The target is a helix-turn-helix protein from Bacteroidales: MEELRIKEILKQQGKTMQDLADMIGINRVNLSNSLNGNPTLERLKQVADSLNVSVKDLFRETKKEGIEIFGLIKINEDIWIVDNFPTLEQVFSQVKSLQEKESK

The starting design is a 74-residue minibinder: DELKYIIEIFQEFVKHIIELFKKSDKNKKFKRVIVILLFKFKGYIYLMVFEGERNDGGISSSFYFKRYKEEELQ

Folding the sequences together gives this model.
Amino acid sequence: MEELRIKEILKQQGKTMQDLADMIGINRVNLSNSLNGNPTLERLKQVADSLNVSVKDLFRETKKEGIEIFGLIKINEDIWIVDNFPTLEQVFSQVKSLQEKESK
Amino acid sequence: DELKYIIEIFQEFVKHIIELFKKSDKNKKFKRVIVILLFKFKGYIYLMVFEGERNDGGISSSFYFKRYKEEELQ
Repeated sequence: MEELRIKEILKQQGKTMQDLADMIGINRVNLSNSLNGNPTLERLKQVADSLNVSVKDLFRETKKEGIEIFGLIKINEDIWIVDNFPTLEQVFSQVKSLQEKESK
Repeated sequence: DELKYIIEIFQEFVKHIIELFKKSDKNKKFKRVIVILLFKFKGYIYLMVFEGERNDGGISSSFYFKRYKEEELQ
């Protein structure tokens, strides 16, 4: 199952993968191969701009649909209760921010 | 499969925490981390526990995983 929901966005907009390739100015096969592999941020930005969405909107939240999460994360004396994926992502962001401060 | 996907989410989070432990060694800001996550998906509940601790001998960590069929937890 694809990490990216680009086909679903195209369907919602009444467009095809060929239409997207034309808007970006590249071959459809090259576009498909790059999106199925390890696309660069630049490629994802081209796709997002062409579809008038943000880069984060390209990522599949439907892979998380039907998965309920509940948990607890304790870092030293700080406690975080996690009951949805957006909250888990917020904890990821806070941990990453602390990581960047520590490494300078 | 869905199990592999759930495990990958947990492992990615734990990887970031371990990296934070390693990078914060000089300041010793992170002494202990406990992550307990339950994922409910397709009639199963997945319990995943990560525990990391910094002590005199360095950094120690453990990982625990258990799957329960939802009907057994009522």

The site has two parts. A target strand, I67 to I75, pairs with the binder's first strand through backbone hydrogen bonds, which continue to target loop residue N76. Beside it, a helical stretch of the target, F85 to S103, offers a largely hydrophobic face to the binder's first helix.

All structures and binding effects here come from computation, not experiment. Each trial mutates the reference, the leading design at that point, which is initially the starting design.

Q: What does K31H/L38F do?

A: It is predicted to be neutral. In the binder's loop, H31 still hydrogen-bonds to target N76 and also rests against it. On the strand, F38 keeps its backbone bond to target F70 and adds side-chain contact, while binder F39 loses target F85.

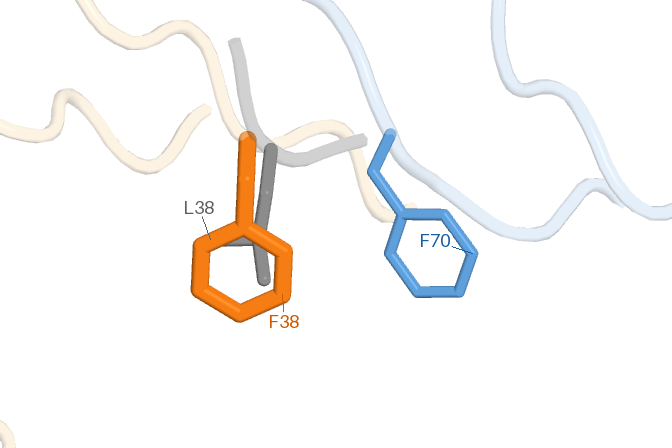
L38F beside target F70, with the old binder laid onto the new pose; in close-ups the old side chain is gray, the new one orange and target residues blue. The close-ups each come from a single predicted structure, whose polar contacts are dashed; the text counts only contacts that most of the models share.

Q: What about L38F/F41R?

A: The prediction is again neutral. F38 meets target F70 as before. At the strand's end, R41 keeps contact with target I67 and trades G66 for a hydrogen bond to the E65 backbone. A ring seems dispensable there.

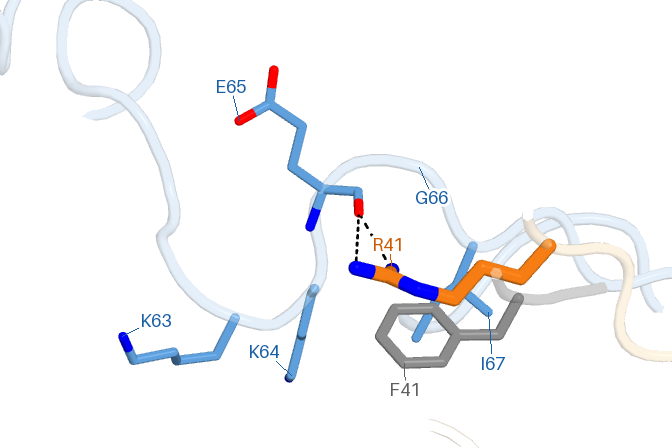
F41R with target residues K63 to I67.

Q: How does Y5R/K23E/V33A fare?

A: No real change is predicted. In the binder's helix, R5 forms a salt bridge with target E89, while E23, like the lysine before it, only grazes Q99 and E102. On the strand, A33 loosens the contact with target I75. Gains and losses may cancel.

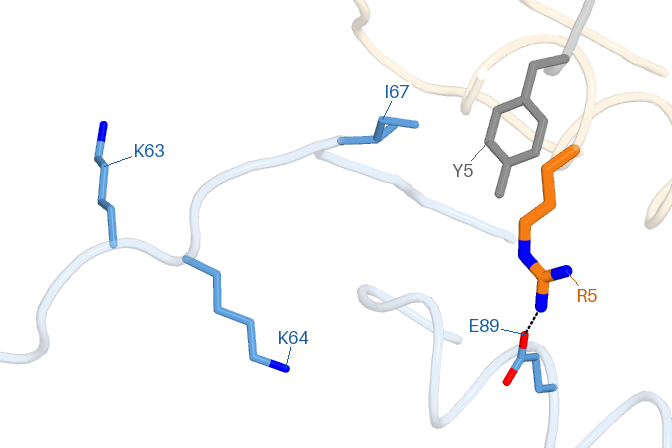
Y5R with target K63, K64, I67 and E89.

Q: What happens with E2M/K23A/V33A?

A: This is predicted to be strongly beneficial, and it becomes the reference. E2 had no lasting contact, but M2 lies against hydrophobic target residues I67 and F85. A23 nestles against target E102 and S103, perhaps because a small side chain lets the helices approach. A33 holds on to target I75, and binder Y5 gains a hydrogen bond to E89. V33A also appeared in the previous, neutral trial, which points toward the other two mutations without separating them.

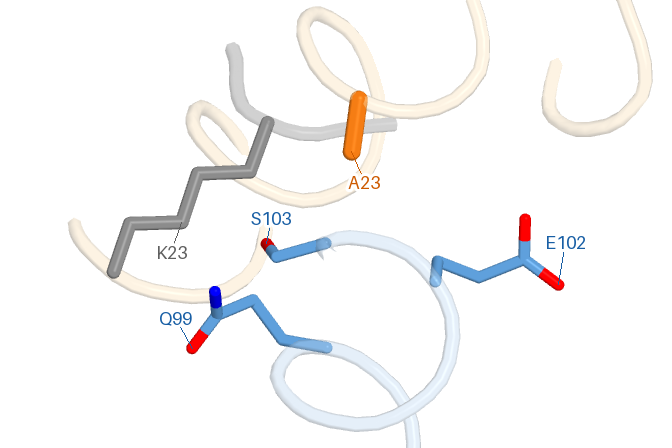
K23A with target Q99, E102 and S103.

Q: What is the effect of F30N/F39L?

A: The pair is predicted to be deleterious. The binder's F30 reached from the loop to target I75, L98 and E102, whereas the small, polar N30 merely brushes N76. L39 keeps target I69 but drops I67. Uncovering hydrophobic target surface is a plausible cost.

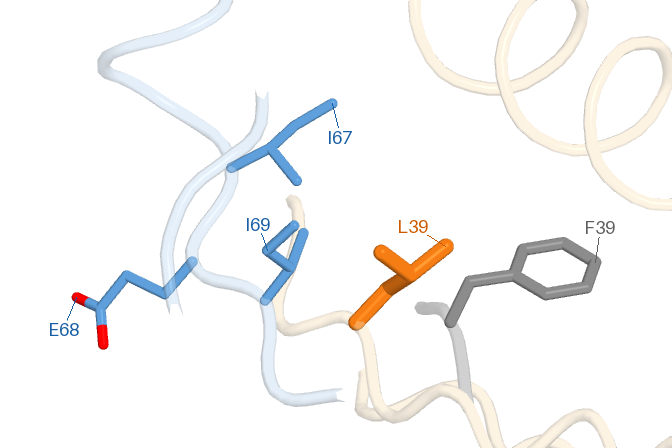
F39L with target I67, E68 and I69.

Q: And A23L/I36V/K40H?

A: A deleterious effect is predicted. L23 adds contact with target Q99, and V36 keeps the backbone bond to L72. H40 remains paired with target E68 but loses the lysine's salt bridge and side-chain contact. That loss, or extra bulk between the helices, could be responsible.

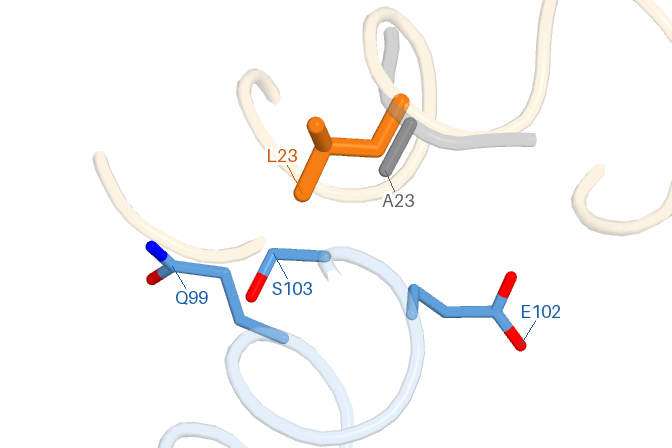
A23L with target Q99, E102 and S103.

Q: What comes of L38F/F39V?

A: This one is predicted to be neutral. F38 makes the same contacts with target F70 as the leucine, and V39 still reaches I67 and I69. Since position 39 tolerates a smaller side chain, F30N becomes the likelier cause of the F30N/F39L result.

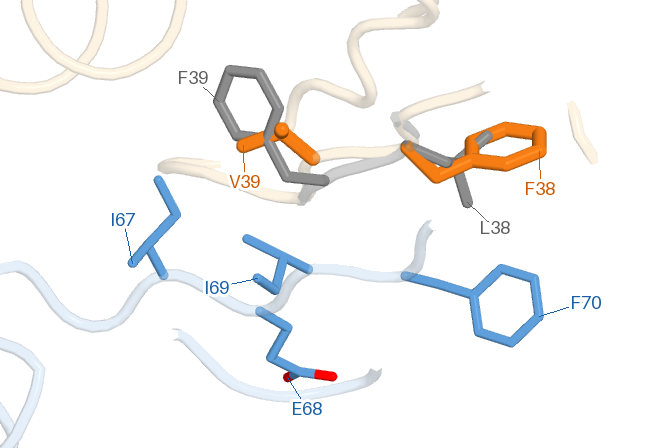
L38F and F39V with target I67 to F70, the old binder laid onto the new pose.

Q: How does F30K/R32S turn out?

A: It is deleterious in the prediction. S32 preserves the backbone bonds to target N76, which need no particular side chain. K30, however, gives up target I75, L98 and E102, and binder L20 also slips off I75. Suspicion again falls on the missing ring.

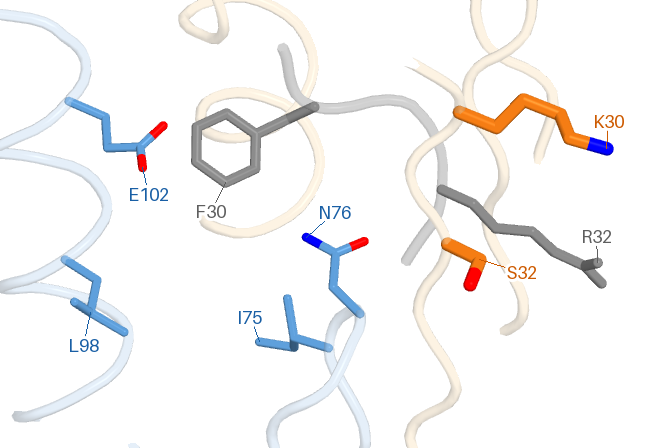
F30K and R32S with target I75, N76, L98 and E102.

Q: What does F30T/L38M/K40Y do?

A: The trio is predicted to be deleterious. T30 only skims target I75 and N76. M38 and Y40 keep their backbone bonds but lose side-chain contact with target F70 and E68 respectively, including the salt bridge. Any of these losses could contribute.

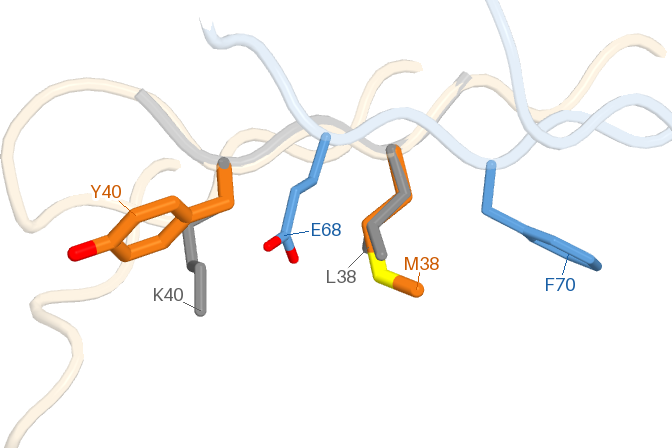
L38M and K40Y with target E68 and F70.

Q: What about F13M/L20M/L37P?

A: These mutations are predicted to be strongly deleterious, and the binder can no longer be placed reliably. In the reference, helix residue F13 sits among target I73, L88, V91, F92 and V95, while L20 covers I75, L98, Q99 and E102. Both are changed here, and proline at 37 removes a backbone NH from the binder's pairing strand. There is no dependable complex to tell these effects apart.

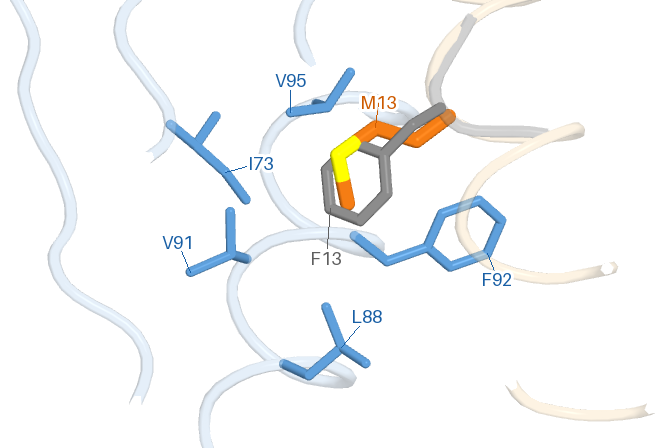
F13M with target I73, L88, V91, F92 and V95.

Q: How does E12K/F30Y/F41Y fare?

A: The prediction is beneficial, making this the new reference. Helix residue K12 leans on target F92, as the glutamate did. Y30 keeps a ring against target I75 and E102 but loses L98, and Y41 lets go of I67. These contacts do not explain the gain, though they suggest that position 30 accepts either aromatic residue.

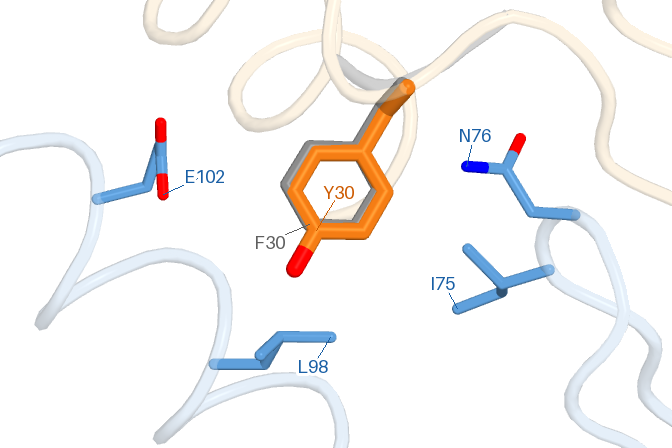
F30Y with target I75, N76, L98 and E102.

Q: What happens with F13I/H16W/E19Q?

A: This helix variant is predicted to be deleterious. W16 spreads over target F92, V95, K96 and Q99, and Q19 supplies a hydrogen bond to Q99 in place of the histidine's. Yet I13 retains only target F92 from the pocket that phenylalanine filled. The added contacts apparently cannot make up for that.

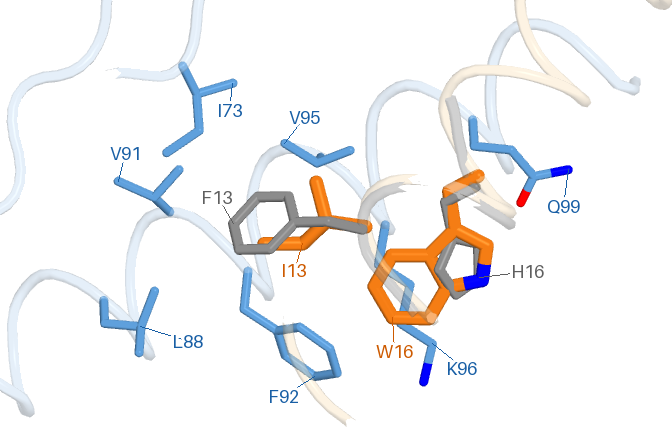
F13I and H16W with target I73, L88, V91, F92, V95, K96 and Q99.

Q: What is the effect of F13R/Y30L/K40M?

A: A strongly deleterious effect is predicted. R13 forms a salt bridge with target E89 and touches F92, leaving the rest of the hydrophobic pocket. L30 makes only glancing contact with target I75 and N76, so being hydrophobic seems insufficient there. M40 preserves the contacts with target E68. Losing both rings together probably accounts for the size of the drop.

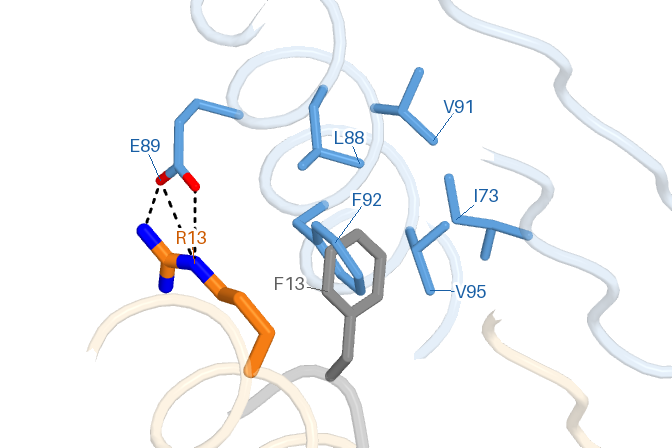
F13R with target I73, L88, E89, V91, F92 and V95.

Q: And L38A/F39V?

A: Shrinking both is predicted to be neutral. A38 keeps the backbone bond to target F70, and V39 retains I69 while exchanging F85 for I67. This part of the strand appears to depend more on its backbone than on side-chain size.

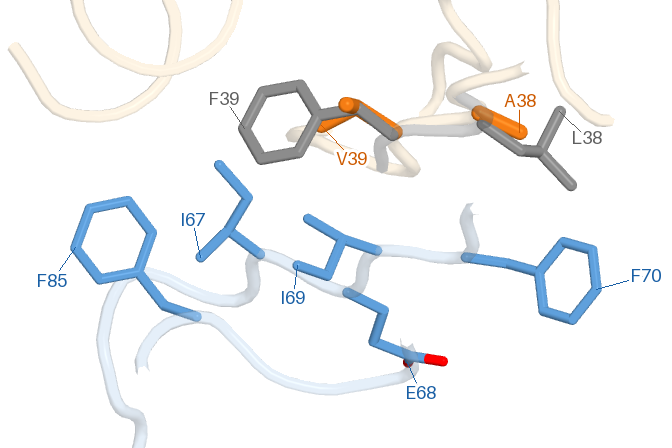
L38A and F39V with target I67 to F70 and F85.

Q: What comes of I6T/E19K?

A: The pair is predicted to be beneficial and is carried forward as the reference. In the binder's helix, T6 still meets target F85 and K19 still meets Q99. Elsewhere, binder I17 gains target I75 while L20 loses L98. Such small shifts offer no clear explanation, and neither mutation can be credited alone.

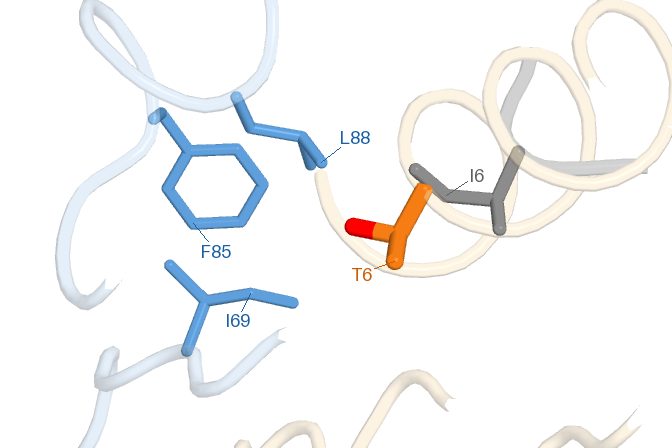
I6T with target I69, F85 and L88.

Q: How does F13V/I34V/L37K turn out?

A: It is strongly deleterious in the prediction, with no trustworthy binding arrangement. Valine is probably too short for the pocket at position 13. I34 paired with target K74 through its backbone, which valine could also do, but K37 puts a charge where leucine lay near target F70 and L88. Their separate effects are unknown.

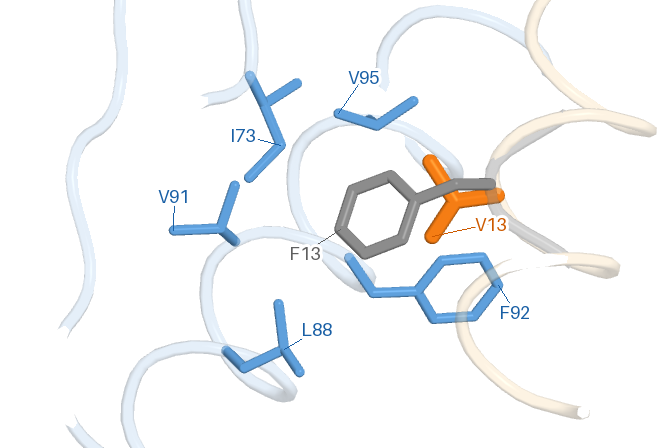
F13V with target I73, L88, V91, F92 and V95, the variant laid onto the earlier design's pose.

Q: What does F13I/I18T do?

A: It is predicted to be deleterious. I13 again keeps only target F92, even as binder K29 gains a salt bridge to E102. Position 18 makes no lasting target contact with either residue, so the underfilled pocket is the likeliest cause, though T18 could affect the binder's own helix.

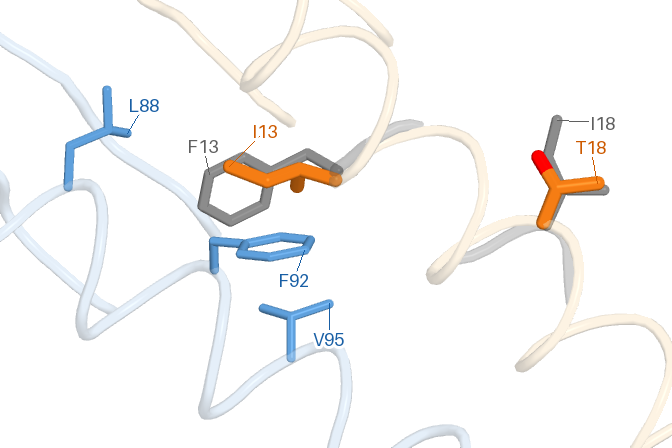
F13I and I18T with target L88, F92 and V95, the old binder laid onto the new pose.

The best design overall carries E2M/I6T/E12K/E19K/K23A/F30Y/V33A/F41Y. It has a confidently modelled interface and is predicted to be a large improvement on the start.

Its sequence is: DMLKYTIEIFQKFVKHIIKLFKASDKNKKYKRAIVILLFKYKGYIYLMVFEGERNDGGISSSFYFKRYKEEELQ

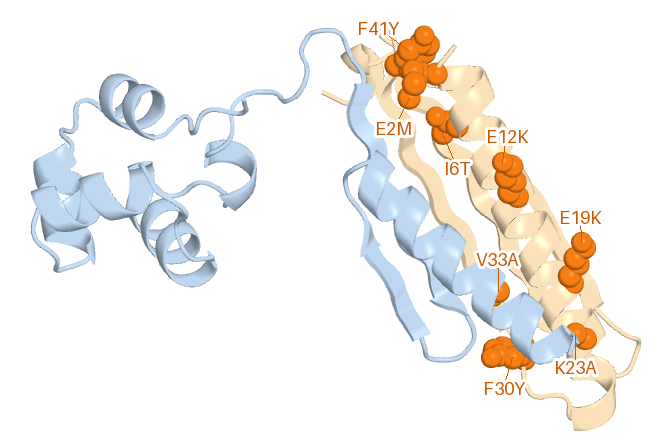
The final complex, with the target pale blue, the binder pale orange and side chains that differ from the start as orange spheres.

For this target, the predictions favor two aromatic anchors on the binder: phenylalanine at 13, in the pocket of target I73, L88, V91, F92 and V95, and phenylalanine or tyrosine at 30, against target I75 and E102. Every trial that removed either ring fared worse, although each also changed something else.

Along the binder's helix, the favored combination has methionine at 2 against target F85, leucine at 20 over I75 and Q99, and a small alanine at 23 beside E102 and S103. Lysines at 12 and 19 and threonine at 6 accompany predicted gains, for unclear reasons.

The binder's strand should keep its backbone pairing from 32 to 40. Positions 38, 39 and 41 tolerate varied side chains, while lysine at 40, facing target E68, is the cautious choice. The predictions argue against aliphatic or charged replacements for the anchors and, less certainly, against proline or lysine at 37 and bulk at 23.